User: The target is a bacterial plasmid stabilization protein: MKIIWSPTARSKTRQILEYISKDNTDAALALLDQFEEKVEELRQNPLVGRVLPETNNQSIREIVVRKNYGVIYEVFQNSIEILTVRHFRQDFSISKL

The starting binder is an antibody Fv: VH: EVQLVQSGAEVKKPGASVKVSCKASGYNFTKYFIHWVRQAPGQGLEWIGGILPGWGVTFYRRKFQGRVTMTADTSTSTVYMELSSLRSEDTAVYYCAREGDEKSNFAYWGQGTLVTVSS VL: DVQVTQSPSSLSASVGDRVTITCRSSESINGDSGNNYLSWYLHKPGKAPQLLIYEVSNRASGVPDRFSGSGSGTDFTLTISSLQPEDFATYYCQQQRGNTSTFGQGTKVEIK

Predicted complex (target, then binder):
Amino acid sequence: MKIIWSPTARSKTRQILEYISKDNTDAALALLDQFEEKVEELRQNPLVGRVLPETNNQSIREIVVRKNYGVIYEVFQNSIEILTVRHFRQDFSISKL
Amino acid sequence: EVQLVQSGAEVKKPGASVKVSCKASGYNFTKYFIHWVRQAPGQGLEWIGGILPGWGVTFYRRKFQGRVTMTADTSTSTVYMELSSLRSEDTAVYYCAREGDEKSNFAYWGQGTLVTVSS
Amino acid sequence: DVQVTQSPSSLSASVGDRVTITCRSSESINGDSGNNYLSWYLHKPGKAPQLLIYEVSNRASGVPDRFSGSGSGTDFTLTISSLQPEDFATYYCQQQRGNTSTFGQGTKVEIK
């Protein structure tokens, strides 16, 4: 099972880490470790995330990291694509690319 | 063991750019911030900024914003610091440093790179 | 930005002397805060700086017991209980708030 991070997901993750690191670099690294751990668990349990009803697609799902972050992904036959990452209550600045 | 090995001394003219490298070994390169610190002759240590390799997280001291760019190459475990529009005041020894395991301190340092800016 | 001020800027001492260097921060440092840290470094010409003390009072690995750090709020101290020949150097305090770091101007410790 291959895990592919989209450019959007990497950019959103970078922006979250930049924001957190302004207050605490240790906290940013701890959050990154939890993102990577939760995403790695998808290899064994690709359907564990909740289906996003607004997509009308049973293969697009979301897992929660640290209660405040959603990782949205799509399941394919031999791969998982990490589509984007979001904070449930905050809007982090977004850069194109 | 953690090691940071920097590129050699540079001599530049005012207005040019310099790119100093810092090759890391002995640890997981994408799991620790690397910072840059300089010391001009007769001066104290001055922090420039930092980078989290692999994810592209960067931050720069306001004084250097717009003139400094930090990048990393994960395939070679190397961080780069590029400083543009050089002035004579930029003459200094430039150090890279990795945060320690008890983070928010600089536990490991490169050997330093002398950059000389002269007419 | 946080400002960090050391005193004295230089001092002369003999081997065996007790040496005290002070560091004052423009912002209060909370000991259990996750975003404000104070550290001390030793620096000799031609060498890389060396971490001595982190989080106010913790000695870094391999640092001799004669080095100690203390303080709270805005006032911090590095103490060398019995100065050794290898301790003649410049000492810096450093505060990191979040991802931003500031060094004091340094204290040069010279042989008398």
């Amino acid at each position: 099972m291959k895990i592919i991070w989209s450019p959007t997901a990497r950019s959103k993750t970078r922006q979250i880490l930049e924001y957190i690191s302004k207050d605490n670099t240790d906290a940013a690294l701890a959050l990154l470790d939890q993102f990577e751990e939760k995403v790695e668990e998808l290899r064994q349990n690709p359907l564990v995330g909740r289906v996003l009803p607004e997509t009308n697609n049973q293969s697009i799902r979301e897992i929660v990291v640290r209660k405040n972050y959603g990782v949205i992904y799509e399941v394919f036959q031999n791969s998982i694509e990490i589509l984007t990452v979001r904070h449930f209550r905050q809007d982090f600045s977004i850069s194109k690319l | 063991e953690v090691q940071l090995v920097q590129s050699g001394a540079e001599v530049k003219k005012p207005g040019a750019s310099v790119k100093v490298s810092c090759k890391a070994s002995g640890y997981n390169f994408t799991k620790y911030f690397i910072h840059w610190v300089r010391q001009a002759p007769g001066q104290g240590l001055e922090w420039i900024g930092g980078i989290l390799p692999g994810w592209g997280v960067t931050f720069y001291r306001r004084k250097f914003q717009g003139r400094v760019t930090m990048t990393a190459d994960t395939s070679t475990s190397t961080v780069y610091m590029e400083l543009s529009s050089l002035r004579s005041e930029d003459t200094a020894v430039y150090y890279c440093a990795r945060e320690g395991d008890e983070k928010s301190n600089f536990a490991y340092w490169g050997q330093g790179t002398l950059v000389t800016v002269s007419s | 930005d946080v400002q960090v001020t050391q005193s004295p800027s230089s001092l002369s001492a003999s081997v065996g002397d007790r040496v005290t260097i002070t560091c004052r921060s423009s912002e209060s440092i909370n000991g259990d805060s996750g975003n404000n840290y104070l550290s001390w470094y030793l620096h000799k010409p031609g060498k890389a700086p060396q971490l001595l003390i982190y989080e106010v009072s913790n000695r870094a690995s391999g640092v001799p017991d004669r080095f100690s750090g203390s303080g709270s709020g805005t006032d911090f101290t590095l103490t060398i209980s019995s100065l050794q020949p290898e301790d003649f150097a410049t000492y810096y305090c450093q505060q990191q708030r979040g991802n931003t770091s500031t060094f004091g101007q340094g204290t040069k410790v010279e042989i008398k």

Where do they meet?

Reply: Mostly along the target's helices. With each chain numbered sequentially, heavy Trp55, Val57, Leu52 and Phe33 cover a largely hydrophobic surface that includes target Leu17, Leu29 and Leu32. Heavy Lys31 forms salt bridges with target Asp33 and Glu36, while CDR-H3 and the light chain face the polar stretch from target Ser21 to Asp26. All structures and outcomes here are predictions, unsupported by any experiment.

User: What happens with heavy Gly54 to Ile and light Asn35 to Ser?

Reply: Gly54, in CDR-H2, hydrogen-bonds through its backbone to target Arg10, and Asn35, in CDR-L1, rests against target Asp23. The pair is expected to hurt badly. No reliable binding pose emerges, and neither swap can be blamed alone.

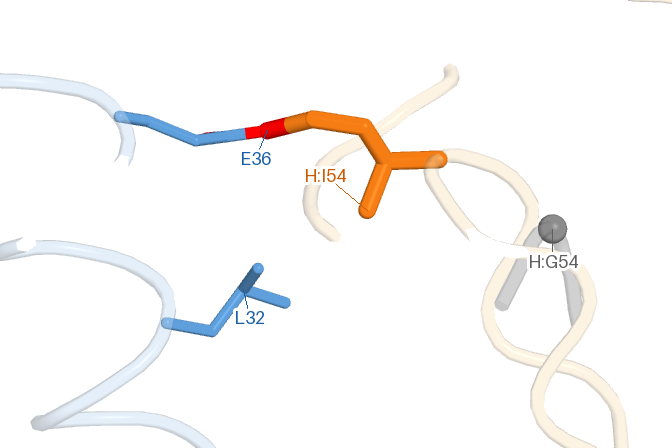
Heavy Gly54 to Ile near target Leu32 and Glu36, with the old residue gray, the new one orange and the target's residues blue. Throughout, dashed lines are the polar contacts of just the one model drawn; the text follows the consensus of the predictions, so the two can differ.

User: And heavy Trp55 to Val?

Reply: This CDR-H2 tryptophan lies against target Trp5, Arg10, Thr13, Leu17 and Leu32. Valine is expected to hurt greatly, leaving the binder's placement uncertain. It is probably too small to span the surface that the indole ring covers.

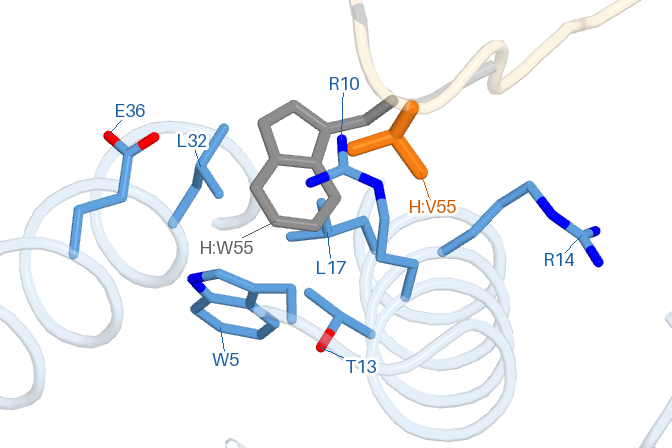
Heavy Trp55 to Val, overlaid on the earlier pose, among target Trp5, Arg10, Thr13, Leu17 and Leu32.

User: What about light Gly98 to Tyr with light Asn99 to Tyr?

Reply: In CDR-L3, Gly98 skims target Ser21 through Thr25, while Asn99 sits against target Ser21, their backbones hydrogen-bonded. This candidate is expected to hurt severely and gives no trustworthy complex. Two large rings may crowd a loop that runs close to the target.

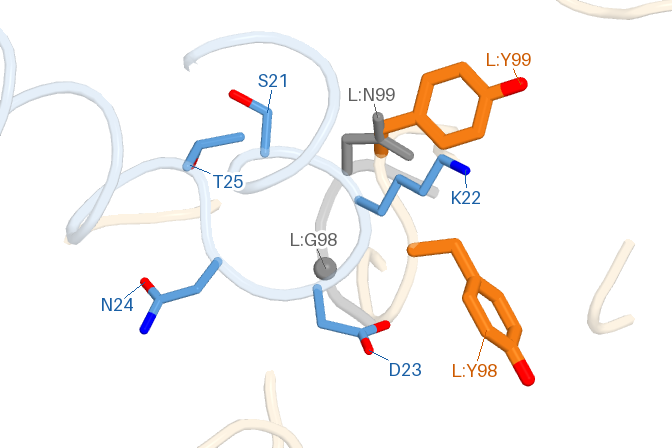
Light Gly98 to Tyr and Asn99 to Tyr beside target Ser21 through Thr25.

User: Heavy Leu52 to Val with heavy Trp55 to Tyr?

Reply: Leu52, also in CDR-H2, touches target Leu29, and Trp55 covers the patch around target Trp5 and Leu32. Together the swaps are expected to hurt badly, with no dependable pose. Both shrink a side chain, which plausibly loosens the hydrophobic fit.

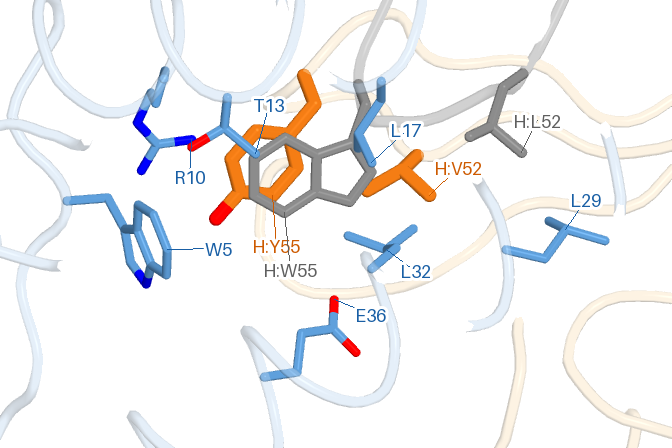
Heavy Leu52 to Val and Trp55 to Tyr near target Trp5, Leu17, Leu29 and Leu32.

User: How about heavy Asn105 to Asp and light Gly31 to Gln?

Reply: Neither Asn105 in CDR-H3 nor Gly31 in CDR-L1 holds a steady target contact. Even so, the pair is expected to hurt greatly, and the pose becomes unreliable. The contacts do not explain this, though altered loop shape could.

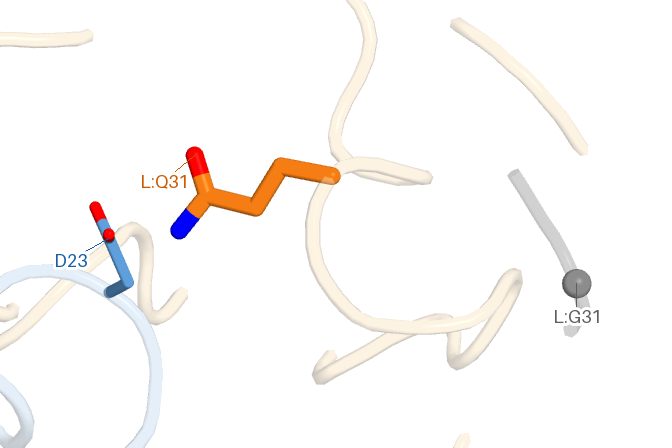
Light Gly31 to Gln, overlaid on the earlier pose, near target Asp23.

User: What does heavy Trp55 to Phe do?

Reply: It replaces the indole lying on target Trp5, Arg10 and their neighbors with a single ring. That is expected to hurt severely, leaving no convincing pose. Aromatic character alone seems insufficient, so tryptophan's size or shape probably matters.

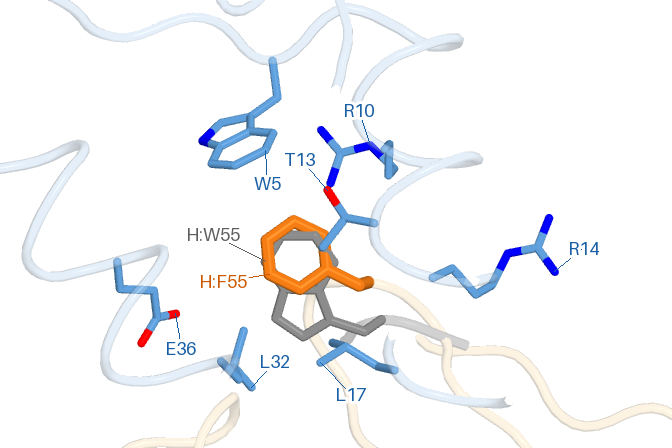
Heavy Trp55 to Phe among target Trp5, Arg10, Thr13, Leu17 and Leu32.

User: And heavy Ser104 to His with light Asn99 to Ser?

Reply: Ser104, in CDR-H3, hydrogen-bonds to target Thr25, and Asn99 holds target Ser21. This is expected to make little difference, so the starting design remains the current lead. His104 bonds to target Asp26 instead, and Ser99 loses the packing but keeps the backbone bond, which needs no side-chain atoms. Heavy Phe59 now meets target Ser21, while heavy Glu99 loses both its bond to target Thr25 and its closeness to Asp26. Gains and losses may cancel.

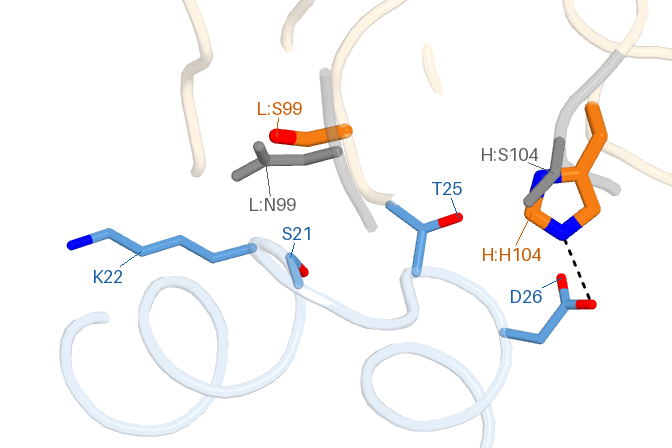
Heavy Ser104 to His and light Asn99 to Ser with target Ser21, Lys22, Thr25 and Asp26.

User: Light Gly34 to Thr?

Reply: This CDR-L1 glycine only grazes target Asn24. The swap is expected to be neutral and is not kept. Threonine grazes the same residue, apparently adding nothing useful.

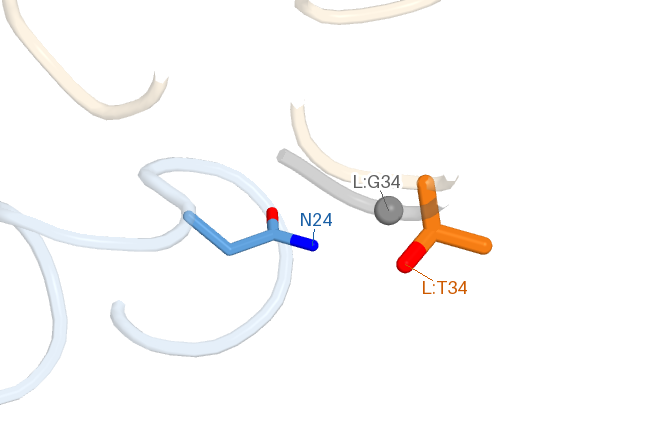
Light Gly34 to Thr beside target Asn24.

User: What about heavy Val57 to Leu and heavy Ser104 to Gly?

Reply: Val57, in CDR-H2, nestles against target Leu17 and Glu18, and Ser104 bonds to target Thr25. The combination is expected to hurt badly, with no credible docking. Leucine may fit poorly, or glycine may loosen CDR-H3, but this candidate cannot separate the two.

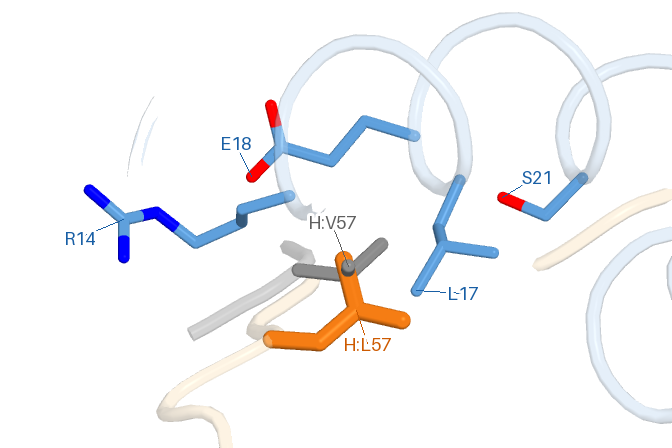
Heavy Val57 to Leu near target Arg14, Leu17, Glu18 and Ser21.

User: How about heavy Glu102 to Gly and light Gly34 to Arg?

Reply: Glu102, in CDR-H3, has no steady contact, and Gly34 grazes target Asn24. These swaps are expected to help, and both enter the current lead. Arg34 lies against target Asp23 and forms a salt bridge with it, while Gly102 brushes target Asp26. Heavy Val57 gains contact with target Arg14, and heavy Lys103 eases off target Asp26. Removing a negative charge and adding a positive one plausibly suits this acidic stretch, though neither swap is isolated here.

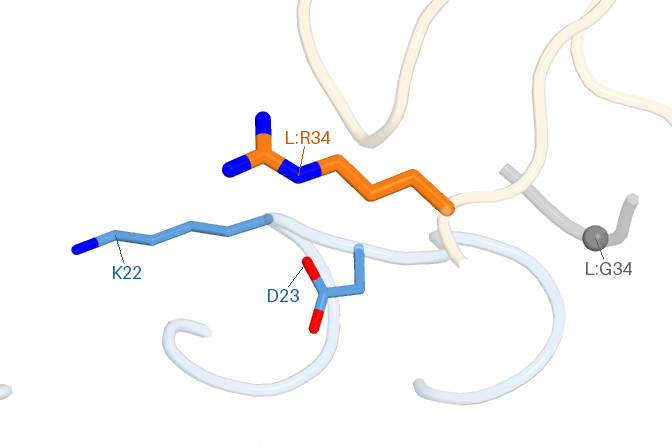
Light Gly34 to Arg near target Lys22 and Asp23, with the old binder overlaid on the new pose.

User: Heavy Thr30 to Leu with heavy Lys103 to Arg?

Reply: Thr30, in CDR-H1, just reaches target Leu32, and Lys103, in CDR-H3, just reaches target Asp26. The pair is expected to hurt. Leu30 remains marginal and Arg103 makes a backbone hydrogen bond with target Asp26, but heavy Val57 loses target Arg14. That lost packing may outweigh the new bond.

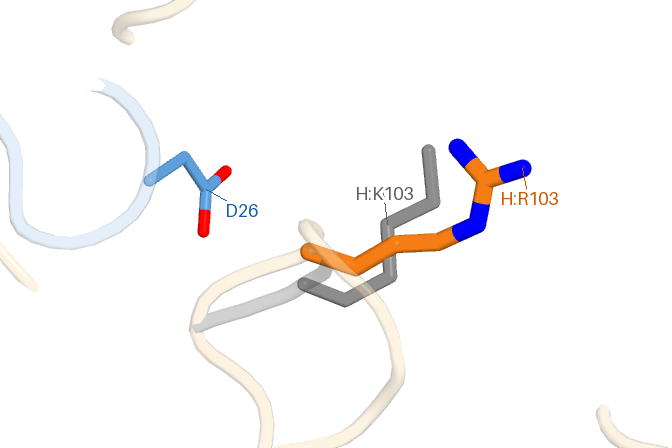
Heavy Lys103 to Arg beside target Asp26.

User: What does heavy Glu99 to Phe do?

Reply: In the current lead, this CDR-H3 glutamate puts its negative charge close to target Asp26. Replacing it is expected to help, and the swap is carried forward. Phe99 only brushes target Thr25, which heavy Phe59 now leans on. Light Arg34 loses its packing against target Asp23, and light Asn99 loses a hydrogen bond to target Ser21. Since the new ring touches so little, relief of charge repulsion is a likely reason.

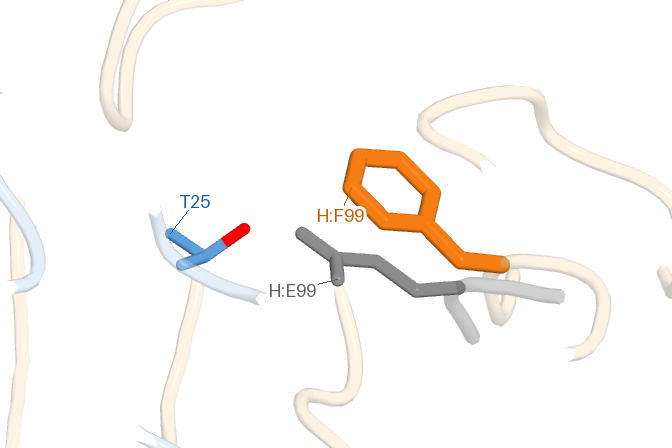
Heavy Glu99 to Phe beside target Thr25.

User: And heavy Val57 to Lys with light Arg34 to His?

Reply: Val57 sits against target Arg14, Leu17 and Glu18, whereas Arg34 now hardly reaches target Asp23. This candidate is expected to hurt greatly and cannot be placed reliably. A long, charged lysine may be unwelcome beside target Arg14 and Leu17, although the histidine could contribute.

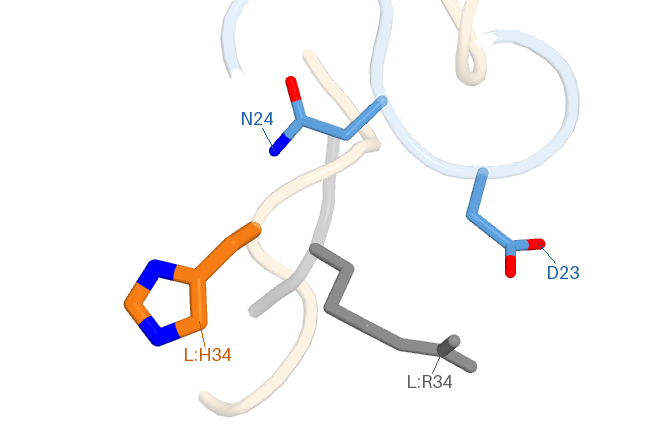
Light Arg34 to His, overlaid on the earlier pose, near target Asp23 and Asn24.

User: Heavy Tyr32 to Ala with heavy Phe99 to Tyr?

Reply: Tyr32, in CDR-H1, has no lasting contact, and Phe99 brushes target Thr25. No real change is expected, so the current lead stands. Ala32 stays out of contact and Tyr99 brushes the same threonine. Light Asn35 and Tyr37 gain hydrogen bonds to target Asn24 and Asp26, respectively, without net benefit. Either uncharged ring seems acceptable at heavy position 99.

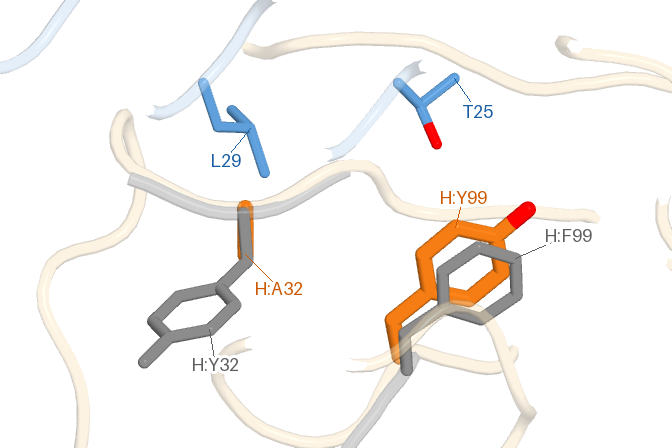
Heavy Tyr32 to Ala and Phe99 to Tyr with target Thr25 and Leu29.

User: What about heavy Gly54 to Trp and light Asn35 to Lys?

Reply: In the current lead, Gly54 lightly touches target Arg10, and Asn35 skims target Asn24. The pair is expected to help, and both swaps are kept. Trp54 presses against target Trp5 and Arg10 and makes a backbone hydrogen bond to that arginine, while Lys35 has no steady partner. A broad indole suits both an aromatic neighbor and arginine's long side chain, so the added packing may explain the gain, though lysine's charge could also matter. The earlier isoleucine candidate therefore probably did not suffer from bulk alone.

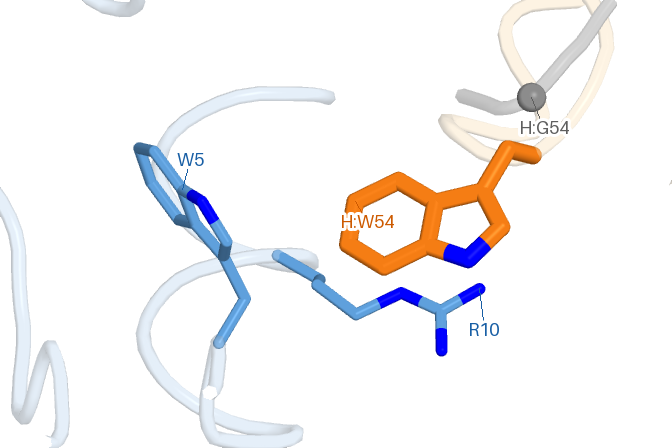
Heavy Gly54 to Trp with target Trp5 and Arg10.

User: Light Gly98 to Ala?

Reply: Gly98 still skims target Ser21 through Thr25. Adding a methyl group is expected to hurt. Ala98 gains contact with target Asp23, but heavy Trp55 loses target Arg10. Even a small side chain here may shift the binder, which would also fit the double tyrosine result.

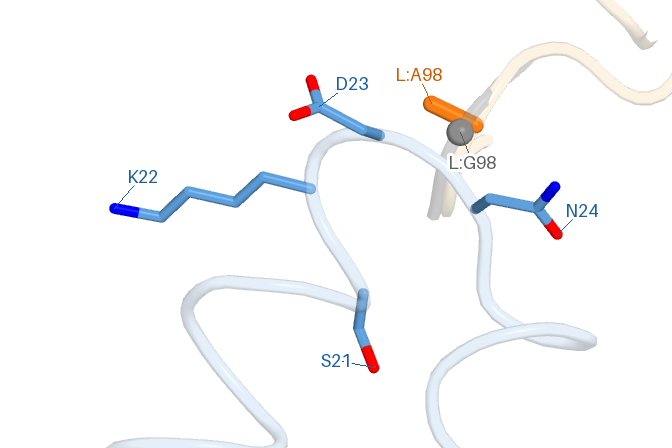
Light Gly98 to Ala beside target Ser21 through Asn24.

User: And light Arg34 to Gly?

Reply: By now Arg34 has no steady target contact. Restoring glycine is expected to change little, so the current lead keeps arginine. Glycine makes no steady contact either, suggesting that the earlier salt bridge is dispensable in this design.

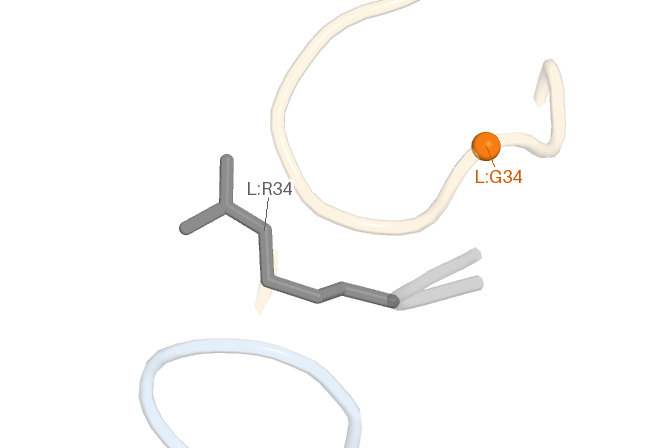
Light Arg34 to Gly, with the old binder overlaid on the new pose and no target residue close enough to draw.

User: Which design comes out best overall?

Reply: The one carrying heavy Gly54 to Trp, Glu99 to Phe and Glu102 to Gly, with light Gly34 to Arg and Asn35 to Lys. Its modelled interface is confident, and it is predicted to be far better than the start.

Its sequence is: VH: EVQLVQSGAEVKKPGASVKVSCKASGYNFTKYFIHWVRQAPGQGLEWIGGILPWWGVTFYRRKFQGRVTMTADTSTSTVYMELSSLRSEDTAVYYCARFGDGKSNFAYWGQGTLVTVSS VL: DVQVTQSPSSLSASVGDRVTITCRSSESINGDSRKNYLSWYLHKPGKAPQLLIYEVSNRASGVPDRFSGSGSGTDFTLTISSLQPEDFATYYCQQQRGNTSTFGQGTKVEIK

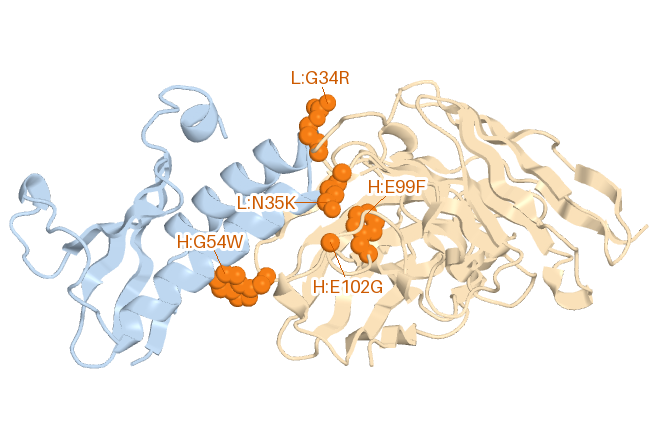
The whole final complex, with the target pale blue, the binder pale orange and the side chains that differ from the start as orange spheres.

User: So what does this target want from a binder?

Reply: The predictions favor a hydrophobic interface centered on CDR-H2. Tryptophans at heavy 54 and 55 cover target Trp5 and Arg10, compact heavy Val57 meets target Arg14, Leu17 and Glu18, and heavy Leu52 and Phe33 cover target Leu29. Around that core, positive heavy Lys31 pairs with target Asp33 and Glu36, and the backbone of light Asn99 bonds to target Ser21. Near target Asp26, the predictions favor a less acidic CDR-H3, with an uncharged ring at heavy 99, while light 34 tolerates glycine, threonine or arginine.

They disfavor shrinking heavy Trp55, even to another aromatic, and adding a side chain at light Gly98. Replacing heavy Val57 also looks risky, although that evidence comes only from paired swaps.